# Mutating a nanobody against a Bacteroidota transporter

The target was a transporter from Bacteroidota, possibly a single domain of it.

Target sequence: MVSNDPLHGKTLEMILTQLVDHYGWPELGNRIRINCFISNPSIKSSLTFLRKTPWARQKVETLYVRMLKNRG

Starting nanobody, numbered sequentially along the chain: DVQLQASGGGSVQAGGSLRLSCVASQNNFGEQAMGWYRQVPGSQRERVALIGSSFTDYAGSVEGRFTISRDNAKNSIYLQMNNLKPEDSAVYYCRALYPYSYWGQGTQVTVSS

Co-folded model of the target and the binder:
């Protein structure tokens, strides 16, 4: 996949893990309202869902890019 | 209710090495990302390293000197710290990225010049 610069070289696992480290699961679930972030969330189960669900993956990637801009 | 036990801290001269260990009590260890963090008094805790199932990531200040690793059979992560500098002195903490992310107990690292 040829990516835009912010996501180049980033796996979905890296993206999700950094979002969880930054926001925590509760706040992540508030910002992206999907069940795998709200009910018994884990990295593994969330990755499974996101890999099958393009609209959710896009929201996660968009939030990640926003997070990077805010961190500088 | 994850219990995390960080150990391996101590005093070392600049240029020296230490290896930190963190043991988790839960059996779903391999499903979660884990990390090492450090804090000096009066500062915010900073992320040092993260490990997931398919990646590692390091703070720029430690890249090339520190190595995070994982042993799922022992429910453990490690931080190998080489070429230590005085600015690496801090209390080091480990953390699992569960819904109930608890800070492990800290271990003091002191590097003298």
């Amino acid at each position: 996949m040829v990516s835009n610069d912010p996501l180049h070289g980033k796996t979905l696992e890296m993206i999700l893990t950094q979002l969880v480290d930054h926001y925590g699961w509760p706040e992540l679930g508030n910002r992206i309202r999907i069940n795998c972030f709200i009910s018994n969330p884990s990295i593994k189960s969330s990755l499974t869902f996101l890999r099958k669900t393009p609209w959710a993956r896009q929201k996660v990637e968009t939030l990640y890019v926003r997070m990077l801009k805010n961190r500088g | 209710d994850v219990q995390l036990q960080a150990s391996g801290g101590g005093s070392v001269q600049a240029g020296g090495s230490l290896r930190l260990s963190c043991v988790a009590s839960q059996n779903n260890f391999g499903e979660q990302a884990m990390g090492w963090y450090r804090q000096v008094p009066g500062s915010q805790r900073e992320r040092v390293a993260l490990i997931g199932s398919s990646f590692t990531d390091y703070a720029g200040s430690v890249e090339g000197r520190f190595t995070i690793s994982r042993d799922n059979a022992k429910n453990s992560i490690y931080l190998q710290m080489n070429n230590l500098k005085p600015e690496d002195s801090a209390v080091y903490y480990c953390r699992a990225l569960y819904p109930y992310s608890y800070w492990g107990q800290g271990t003091q690292v002191t590097v003298s010049s």

All structures and binding outcomes here were computed predictions, with no measured affinities behind them.

## Candidate 1: Y98F

Tyr98, in the binder's CDR3, only grazed target Trp25, and Y98F removed its hydroxyl. The predicted effect on binding was neutral, so the starting design remained the incumbent, the best design so far. Phe98 brushed Trp25 just as lightly, suggesting that the hydroxyl contributed little.

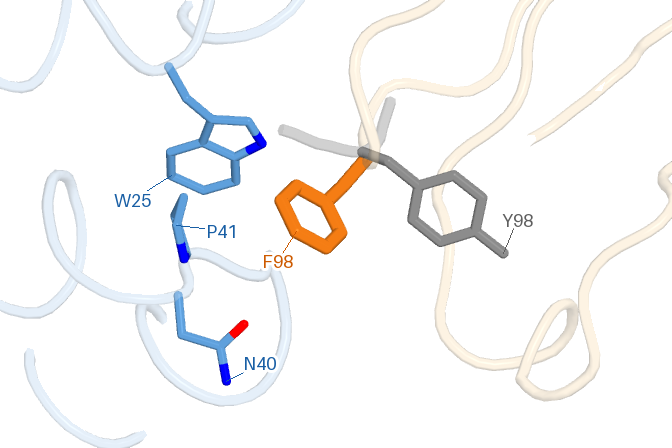
Y98F is shown with the old side chain in gray, the new one in orange, and target Trp25, Asn40 and Pro41 in blue. Dashes in these pictures mark polar contacts in a single prediction; the discussion ignores those that don't recur across predictions.

## Candidate 2: S54K/P99A

Ser54 in CDR2 made hydrogen bonds to target Glu13, one involving backbone, while Pro99 in CDR3 rested against target Trp25 and Pro41. The modelled grip of the S54K/P99A variant neither tightened nor loosened, and the pair was not kept.

Lys54 hardly reached Glu13, and Ala99 retained only Pro41. The lost contacts were apparently dispensable, although opposing effects could have cancelled.

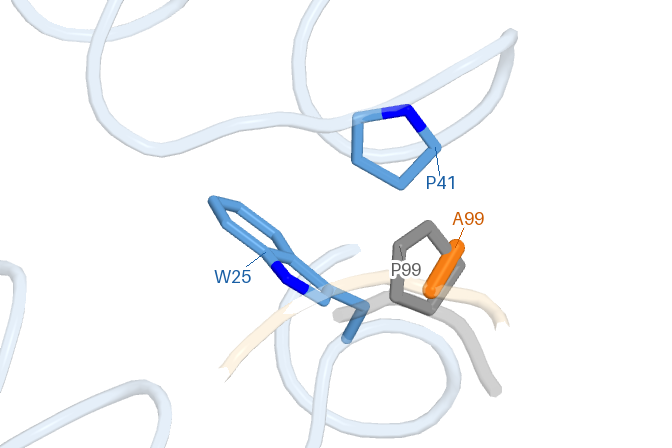
P99A is shown beside target Trp25 and Pro41.

## Candidate 3: Q32L

Q32L put a hydrophobic side chain in place of CDR1's Gln32, which had no lasting contact with the target. According to the prediction, the variant bound no differently from the incumbent, which stayed. Leu32 found no steady partner either, probably explaining the indifference.

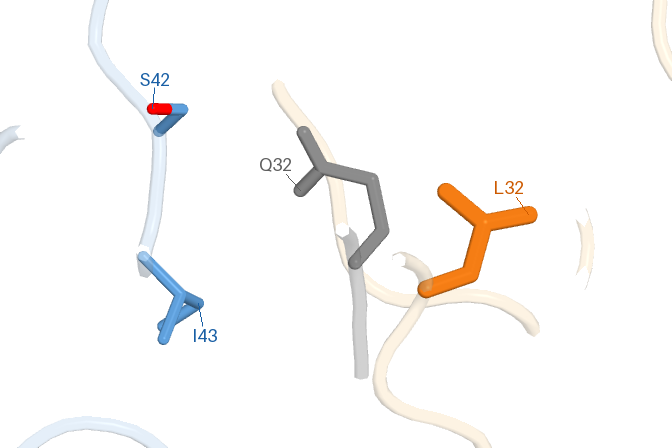
Q32L is shown with target Ser42 and Ile43.

## Candidate 4: S54R

S54R exchanged the small serine bonded to target Glu13 for a long, positive arginine. Computed binding was unaltered, and the serine stayed. Arg54 formed no salt bridge with Glu13 and instead lay near the like charge of target Arg51. A nearby acid had not guaranteed an ion pair.

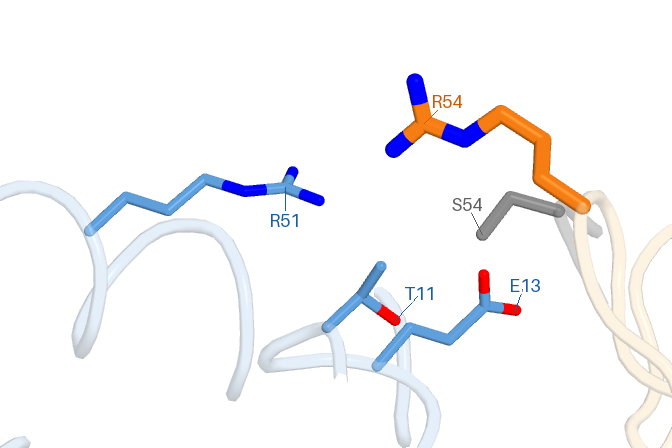
S54R is shown with target Thr11, Glu13 and Arg51.

## Candidate 5: G52Y

Gly52 in CDR2 lightly touched target Glu13, and G52Y gave it a large aromatic side chain. The predicted effect on binding was negative, so glycine was retained.

The variant could not be placed reliably on the target, leaving its contacts unknown. Tyrosine may have lacked room, or the loop may have needed glycine's backbone freedom.

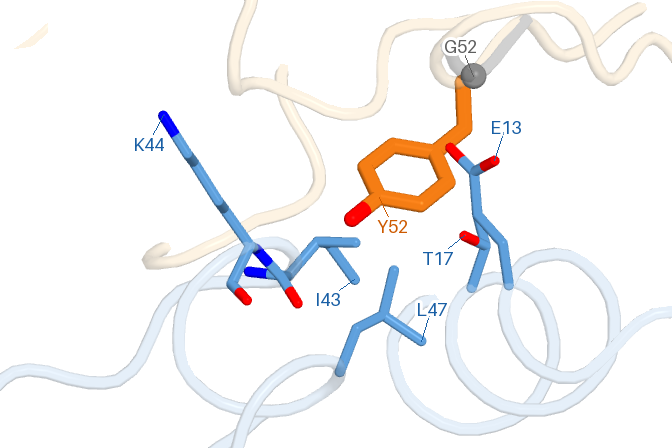
The G52Y variant is laid onto the earlier design's pose, with target Glu13, Thr17, Ile43, Lys44 and Leu47.

## Candidate 6: S54A

S54A removed the hydroxyl from binder Ser54, a hydrogen-bond partner of target Glu13. The variant's predicted grip was neither tighter nor looser, and the incumbent stood. Ala54 kept the backbone hydrogen bond and lost the other, suggesting that the hydroxyl was worth little. Such bonds often merely replace bonds to water.

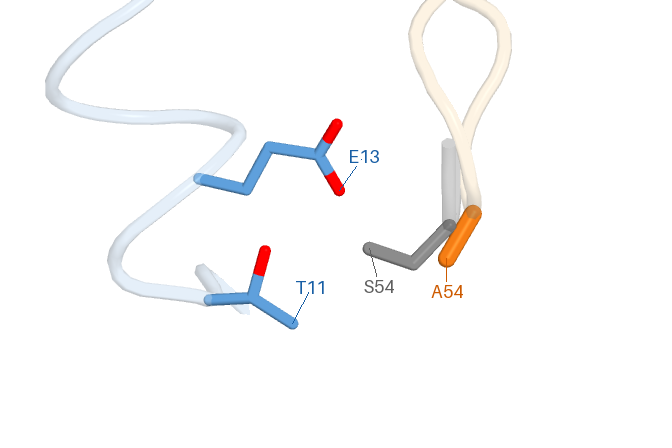
S54A is shown beside target Thr11 and Glu13.

## Candidate 7: S54D/F55Y

S54D/F55Y altered two CDR2 neighbours: Ser54, bonded to target Glu13, and Phe55, which lay against target Glu13, Met14 and Thr17. According to the prediction, the variant bound worse than the incumbent, and it was dropped.

No dependable bound arrangement emerged. An acid near Glu13 or a buried tyrosine hydroxyl could have been costly, but this candidate could not separate the two.

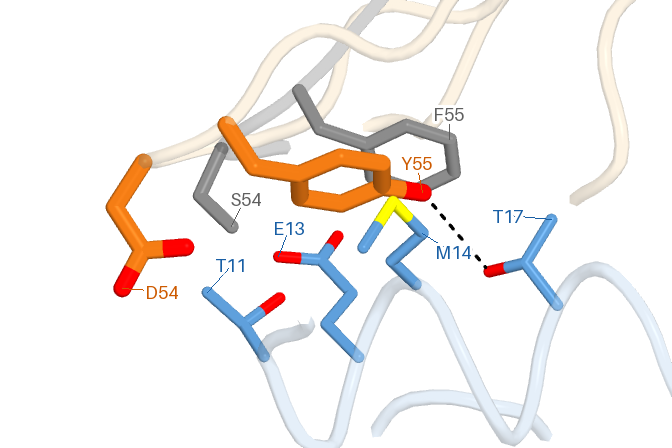
S54D/F55Y is shown with target Thr11, Glu13, Met14 and Thr17.

## Candidate 8: E31Q/A33L

In CDR1, Glu31 leaned on target Lys44 and Ala33 on target Thr17. The computation for E31Q/A33L gave weaker binding, and neither mutation was kept.

The complex was too uncertain to read contacts from. Glutamine may have forfeited an attraction to the lysine, or leucine may have crowded the target helix at Thr17.

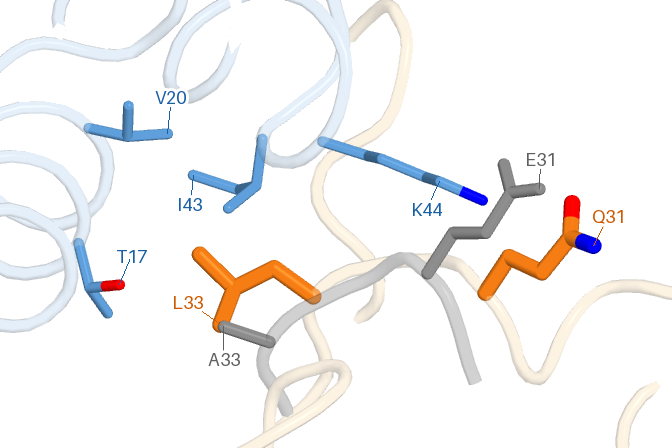
E31Q/A33L is shown with target Thr17, Val20, Ile43 and Lys44.

## Candidate 9: S54D/L97F

S54D/L97F replaced Ser54, the partner of target Glu13, and CDR3's Leu97, which touched target Asp21 and made a backbone hydrogen bond to target Trp25. The predicted effect on binding was positive, and the double mutant became the incumbent.

Asp54 kept the backbone bond to Glu13 and packed against it despite their like charges. It also packed against target Thr11 and hydrogen-bonded to it. Phe97 lost the Trp25 bond but spread across target Thr17, Val20, Asp21 and Ile43.

Covering that largely nonpolar patch with a ring plausibly helped, as might the Thr11 bond, but neither mutation was tested alone. The tolerance of Asp54 here cast some suspicion on Tyr55 in candidate 7.

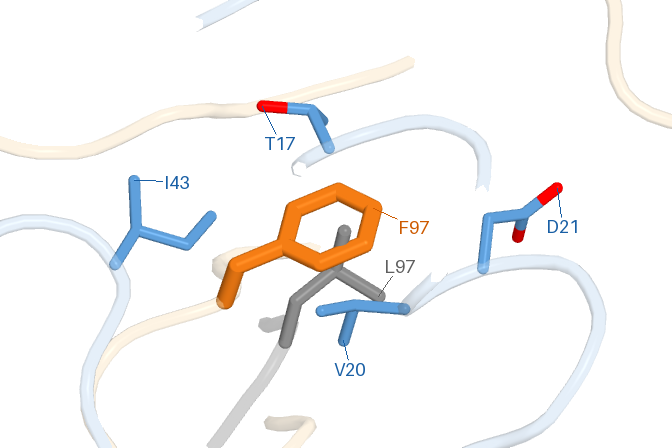
L97F is shown with target Thr17, Val20, Asp21 and Ile43.

## Candidate 10: D57L

Asp57 in CDR2 lay against target Met14 and hydrogen-bonded to target Gln18. With D57L the modelled grip tightened, and the mutation was carried forward.

Leu57 gave up the hydrogen bond and packed against both residues. A hydrocarbon side chain probably suited the nonpolar methionine better than a carboxylate, which is costly to strip of water.

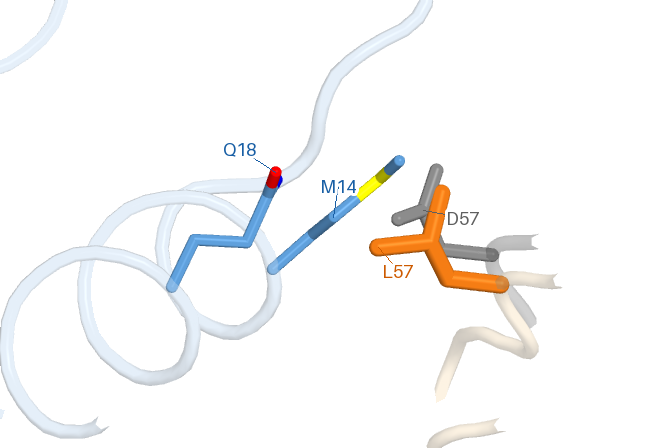
D57L is shown beside target Met14 and Gln18.

## Candidate 11: L57N

L57N replaced the leucine lying on target Met14 and Gln18 with a polar amide of similar size. The variant was predicted to bind far worse than the incumbent and was discarded. Asn57 touched only Met14, supporting the inference that this site rewarded nonpolar packing.

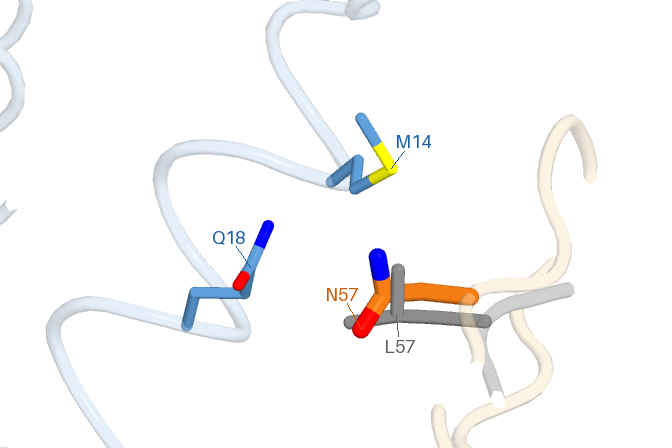
L57N is shown beside target Met14 and Gln18.

## Candidate 12: L57I

L57I swapped the same leucine, against target Met14 and Gln18, for its isomer. Computed binding was weaker, so leucine stayed. Ile57 touched both residues, so the contacts alone did not explain the loss. Branching closer to the backbone may have made the fit less snug.

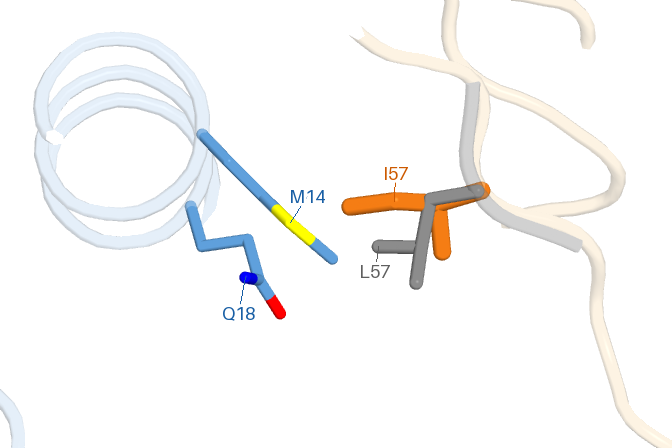
L57I is shown beside target Met14 and Gln18.

## Candidate 13: F55I/R95L

Binder Phe55 covered target Glu13, Met14 and Thr17, while Arg95 in CDR3 formed a salt bridge with target Asp21. The predicted effect of F55I/R95L on binding was strongly negative, and the incumbent stood.

The variant had no trustworthy placement on the target. It had lost both a flat ring and a complementary charge, and either or both could have been responsible.

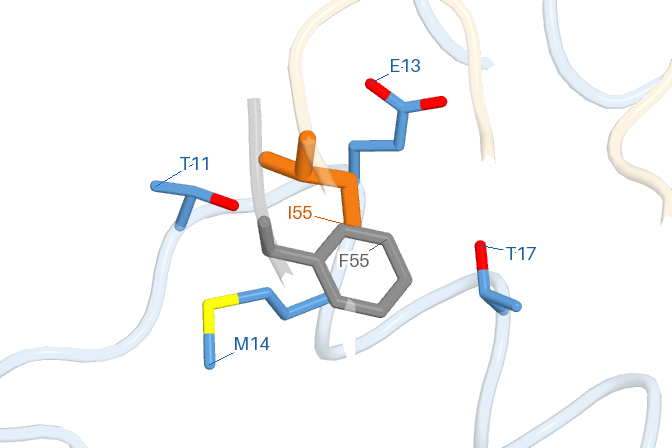
F55I is shown with target Thr11, Glu13, Met14 and Thr17.

## Candidate 14: A33P

A33P introduced proline into CDR1 where alanine rested on target Thr17. The variant's predicted grip tightened, making it the incumbent.

Pro33 kept Thr17 and added target Glu13 and Ile43, while binder Asp54 stopped packing against Glu13. The compact ring probably filled space between these helical residues, and it may also have stiffened the loop.

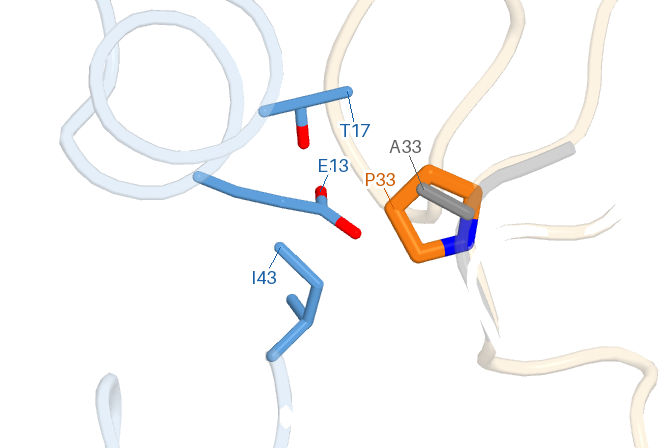
A33P is shown with target Glu13, Thr17 and Ile43.

## Candidate 15: S53R/D54Q

Ser53 in CDR2 made hydrogen bonds to target Glu13. Its neighbour Asp54 had a backbone bond to that residue and also engaged target Thr11. According to the prediction, S53R/D54Q bound far worse than the incumbent, and it was rejected.

Both new residues kept only their backbone bonds to Glu13. Short polar side chains seemed to fit here better than long ones. Position 54's earlier tolerance hinted at Arg53 as the cause, but losing Thr11 could also have mattered.

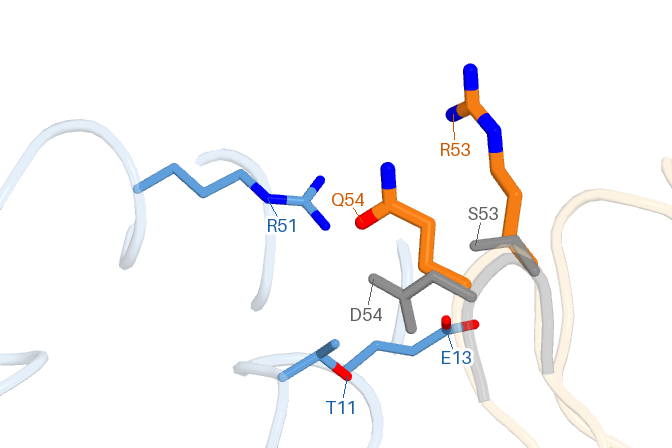
S53R/D54Q is shown with target Thr11, Glu13 and Arg51.

## Candidate 16: P99R

In the incumbent, Pro99 now lay against target Ser42. The computation for P99R gave unaltered binding, and proline stayed. Arg99 hydrogen-bonded to target Asn40 and packed against it and Pro41, apparently trading one modest contact with this target loop for others of similar worth.

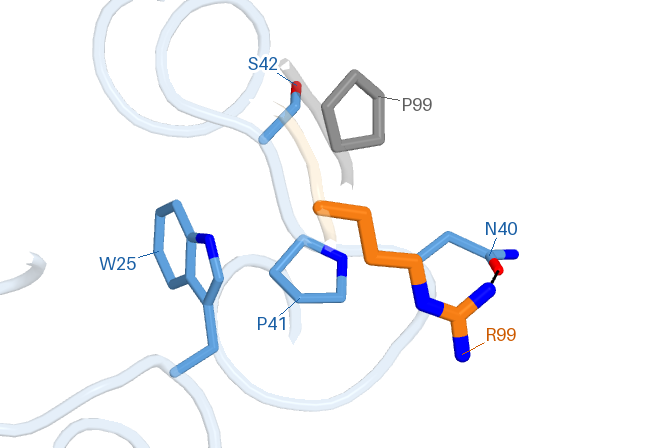
P99R is shown with target Trp25, Asn40, Pro41 and Ser42.

## Candidate 17: F55W

F55W enlarged the binder ring that sat on target Glu13, Met14 and Thr17. The predicted effect on binding was strongly negative, so phenylalanine was retained.

Trp55 kept those partners and even added a hydrogen bond to Glu13. However, binder Asp54 lost its hold on target Thr11 and its backbone bond to Glu13. The bulkier indole probably displaced its neighbour, costing more than it gained.

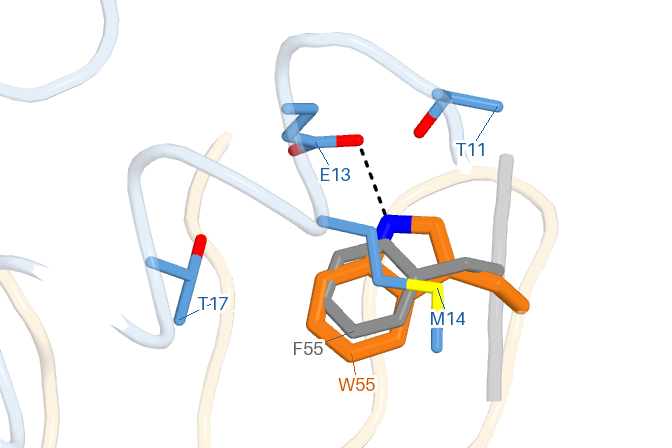
F55W is shown with target Thr11, Glu13, Met14 and Thr17.

## Candidate 18: L50R

Leu50 in CDR2 made only glancing contact with target Thr17. With L50R the modelled grip loosened greatly, and the mutation was dropped.

No reliable complex was available to explain this. Arginine may have forced charge and bulk into a confined space, or disturbed the nanobody's own packing.

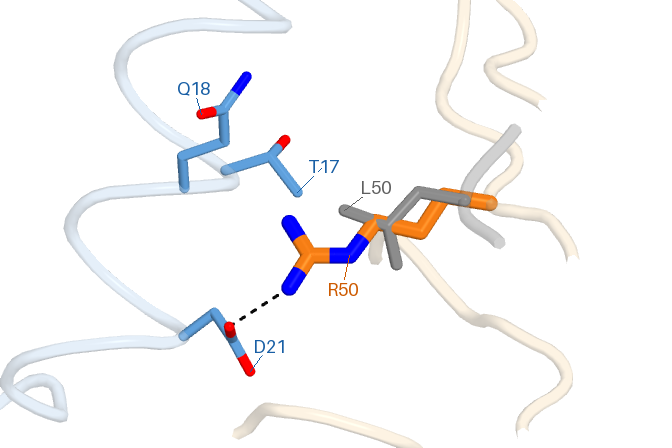
L50R is shown with target Thr17, Gln18 and Asp21.

## Candidate 19: R95P

R95P replaced the binder arginine that formed a salt bridge with target Asp21. The variant was predicted to bind worse than the incumbent and was not kept.

Pro95 made no stable target contact, and binder Pro33 lost target Glu13. Binder Arg47, Phe97 and Tyr98 gained packing on target Asp21, Ile43 and Val20, respectively, without making up the difference. The missing salt bridge was the likely cause, though proline may also have strained the backbone.

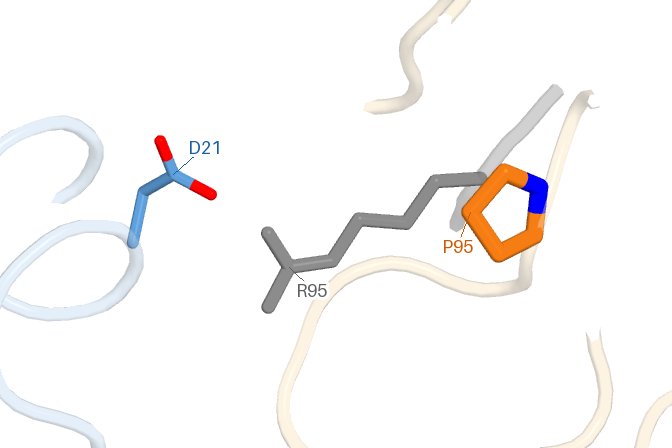
R95P is shown with target Asp21.

## The best design

Candidate 14 was the best overall, carrying A33P/S54D/D57L/L97F. It was predicted to bind far better than the starting nanobody, and its interface was modelled with moderate confidence.

Final sequence: DVQLQASGGGSVQAGGSLRLSCVASQNNFGEQPMGWYRQVPGSQRERVALIGSDFTLYAGSVEGRFTISRDNAKNSIYLQMNNLKPEDSAVYYCRAFYPYSYWGQGTQVTVSS

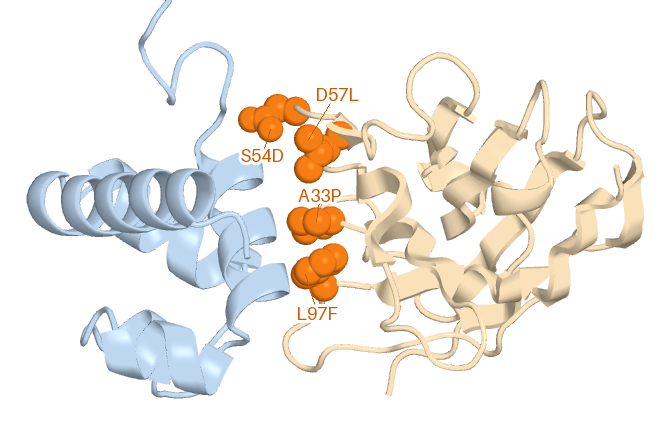
The whole final complex is shown with the target in pale blue, the binder in pale orange, and the side chains that differ from the start as orange spheres.

## What this target wanted from a binder

The predictions favored closely fitted nonpolar side chains along the target helix from Glu13 to Asp21. On the binder, these were a compact proline at 33, phenylalanine at 55 and leucine at 57. Phenylalanine at 97 extended the packing to target Val20, although its benefit was seen only together with Asp54.

Polar contacts flanked this packing in the favored design. At one end, the binder's short Ser53 and Asp54 bonded to target Glu13, with Asp54 also reaching target Thr11. At the other, target Asp21 received a hydrogen bond from framework Tyr37 and salt bridges from framework Arg47 and CDR3's Arg95. The two framework residues were never varied, so their importance was inferred from contacts alone.

The predictions disfavored arginine at binder position 50, tyrosine at 52, tryptophan at 55, asparagine or isoleucine at 57, and proline at 95. They also disfavored the pairs S54D/F55Y, E31Q/A33L, F55I/R95L and S53R/D54Q, while the changes tried at 32, 98 and 99 made little difference. Overall, they favored improving the nonpolar fit while preserving the positive charges around target Asp21 and avoiding excess bulk in CDR2.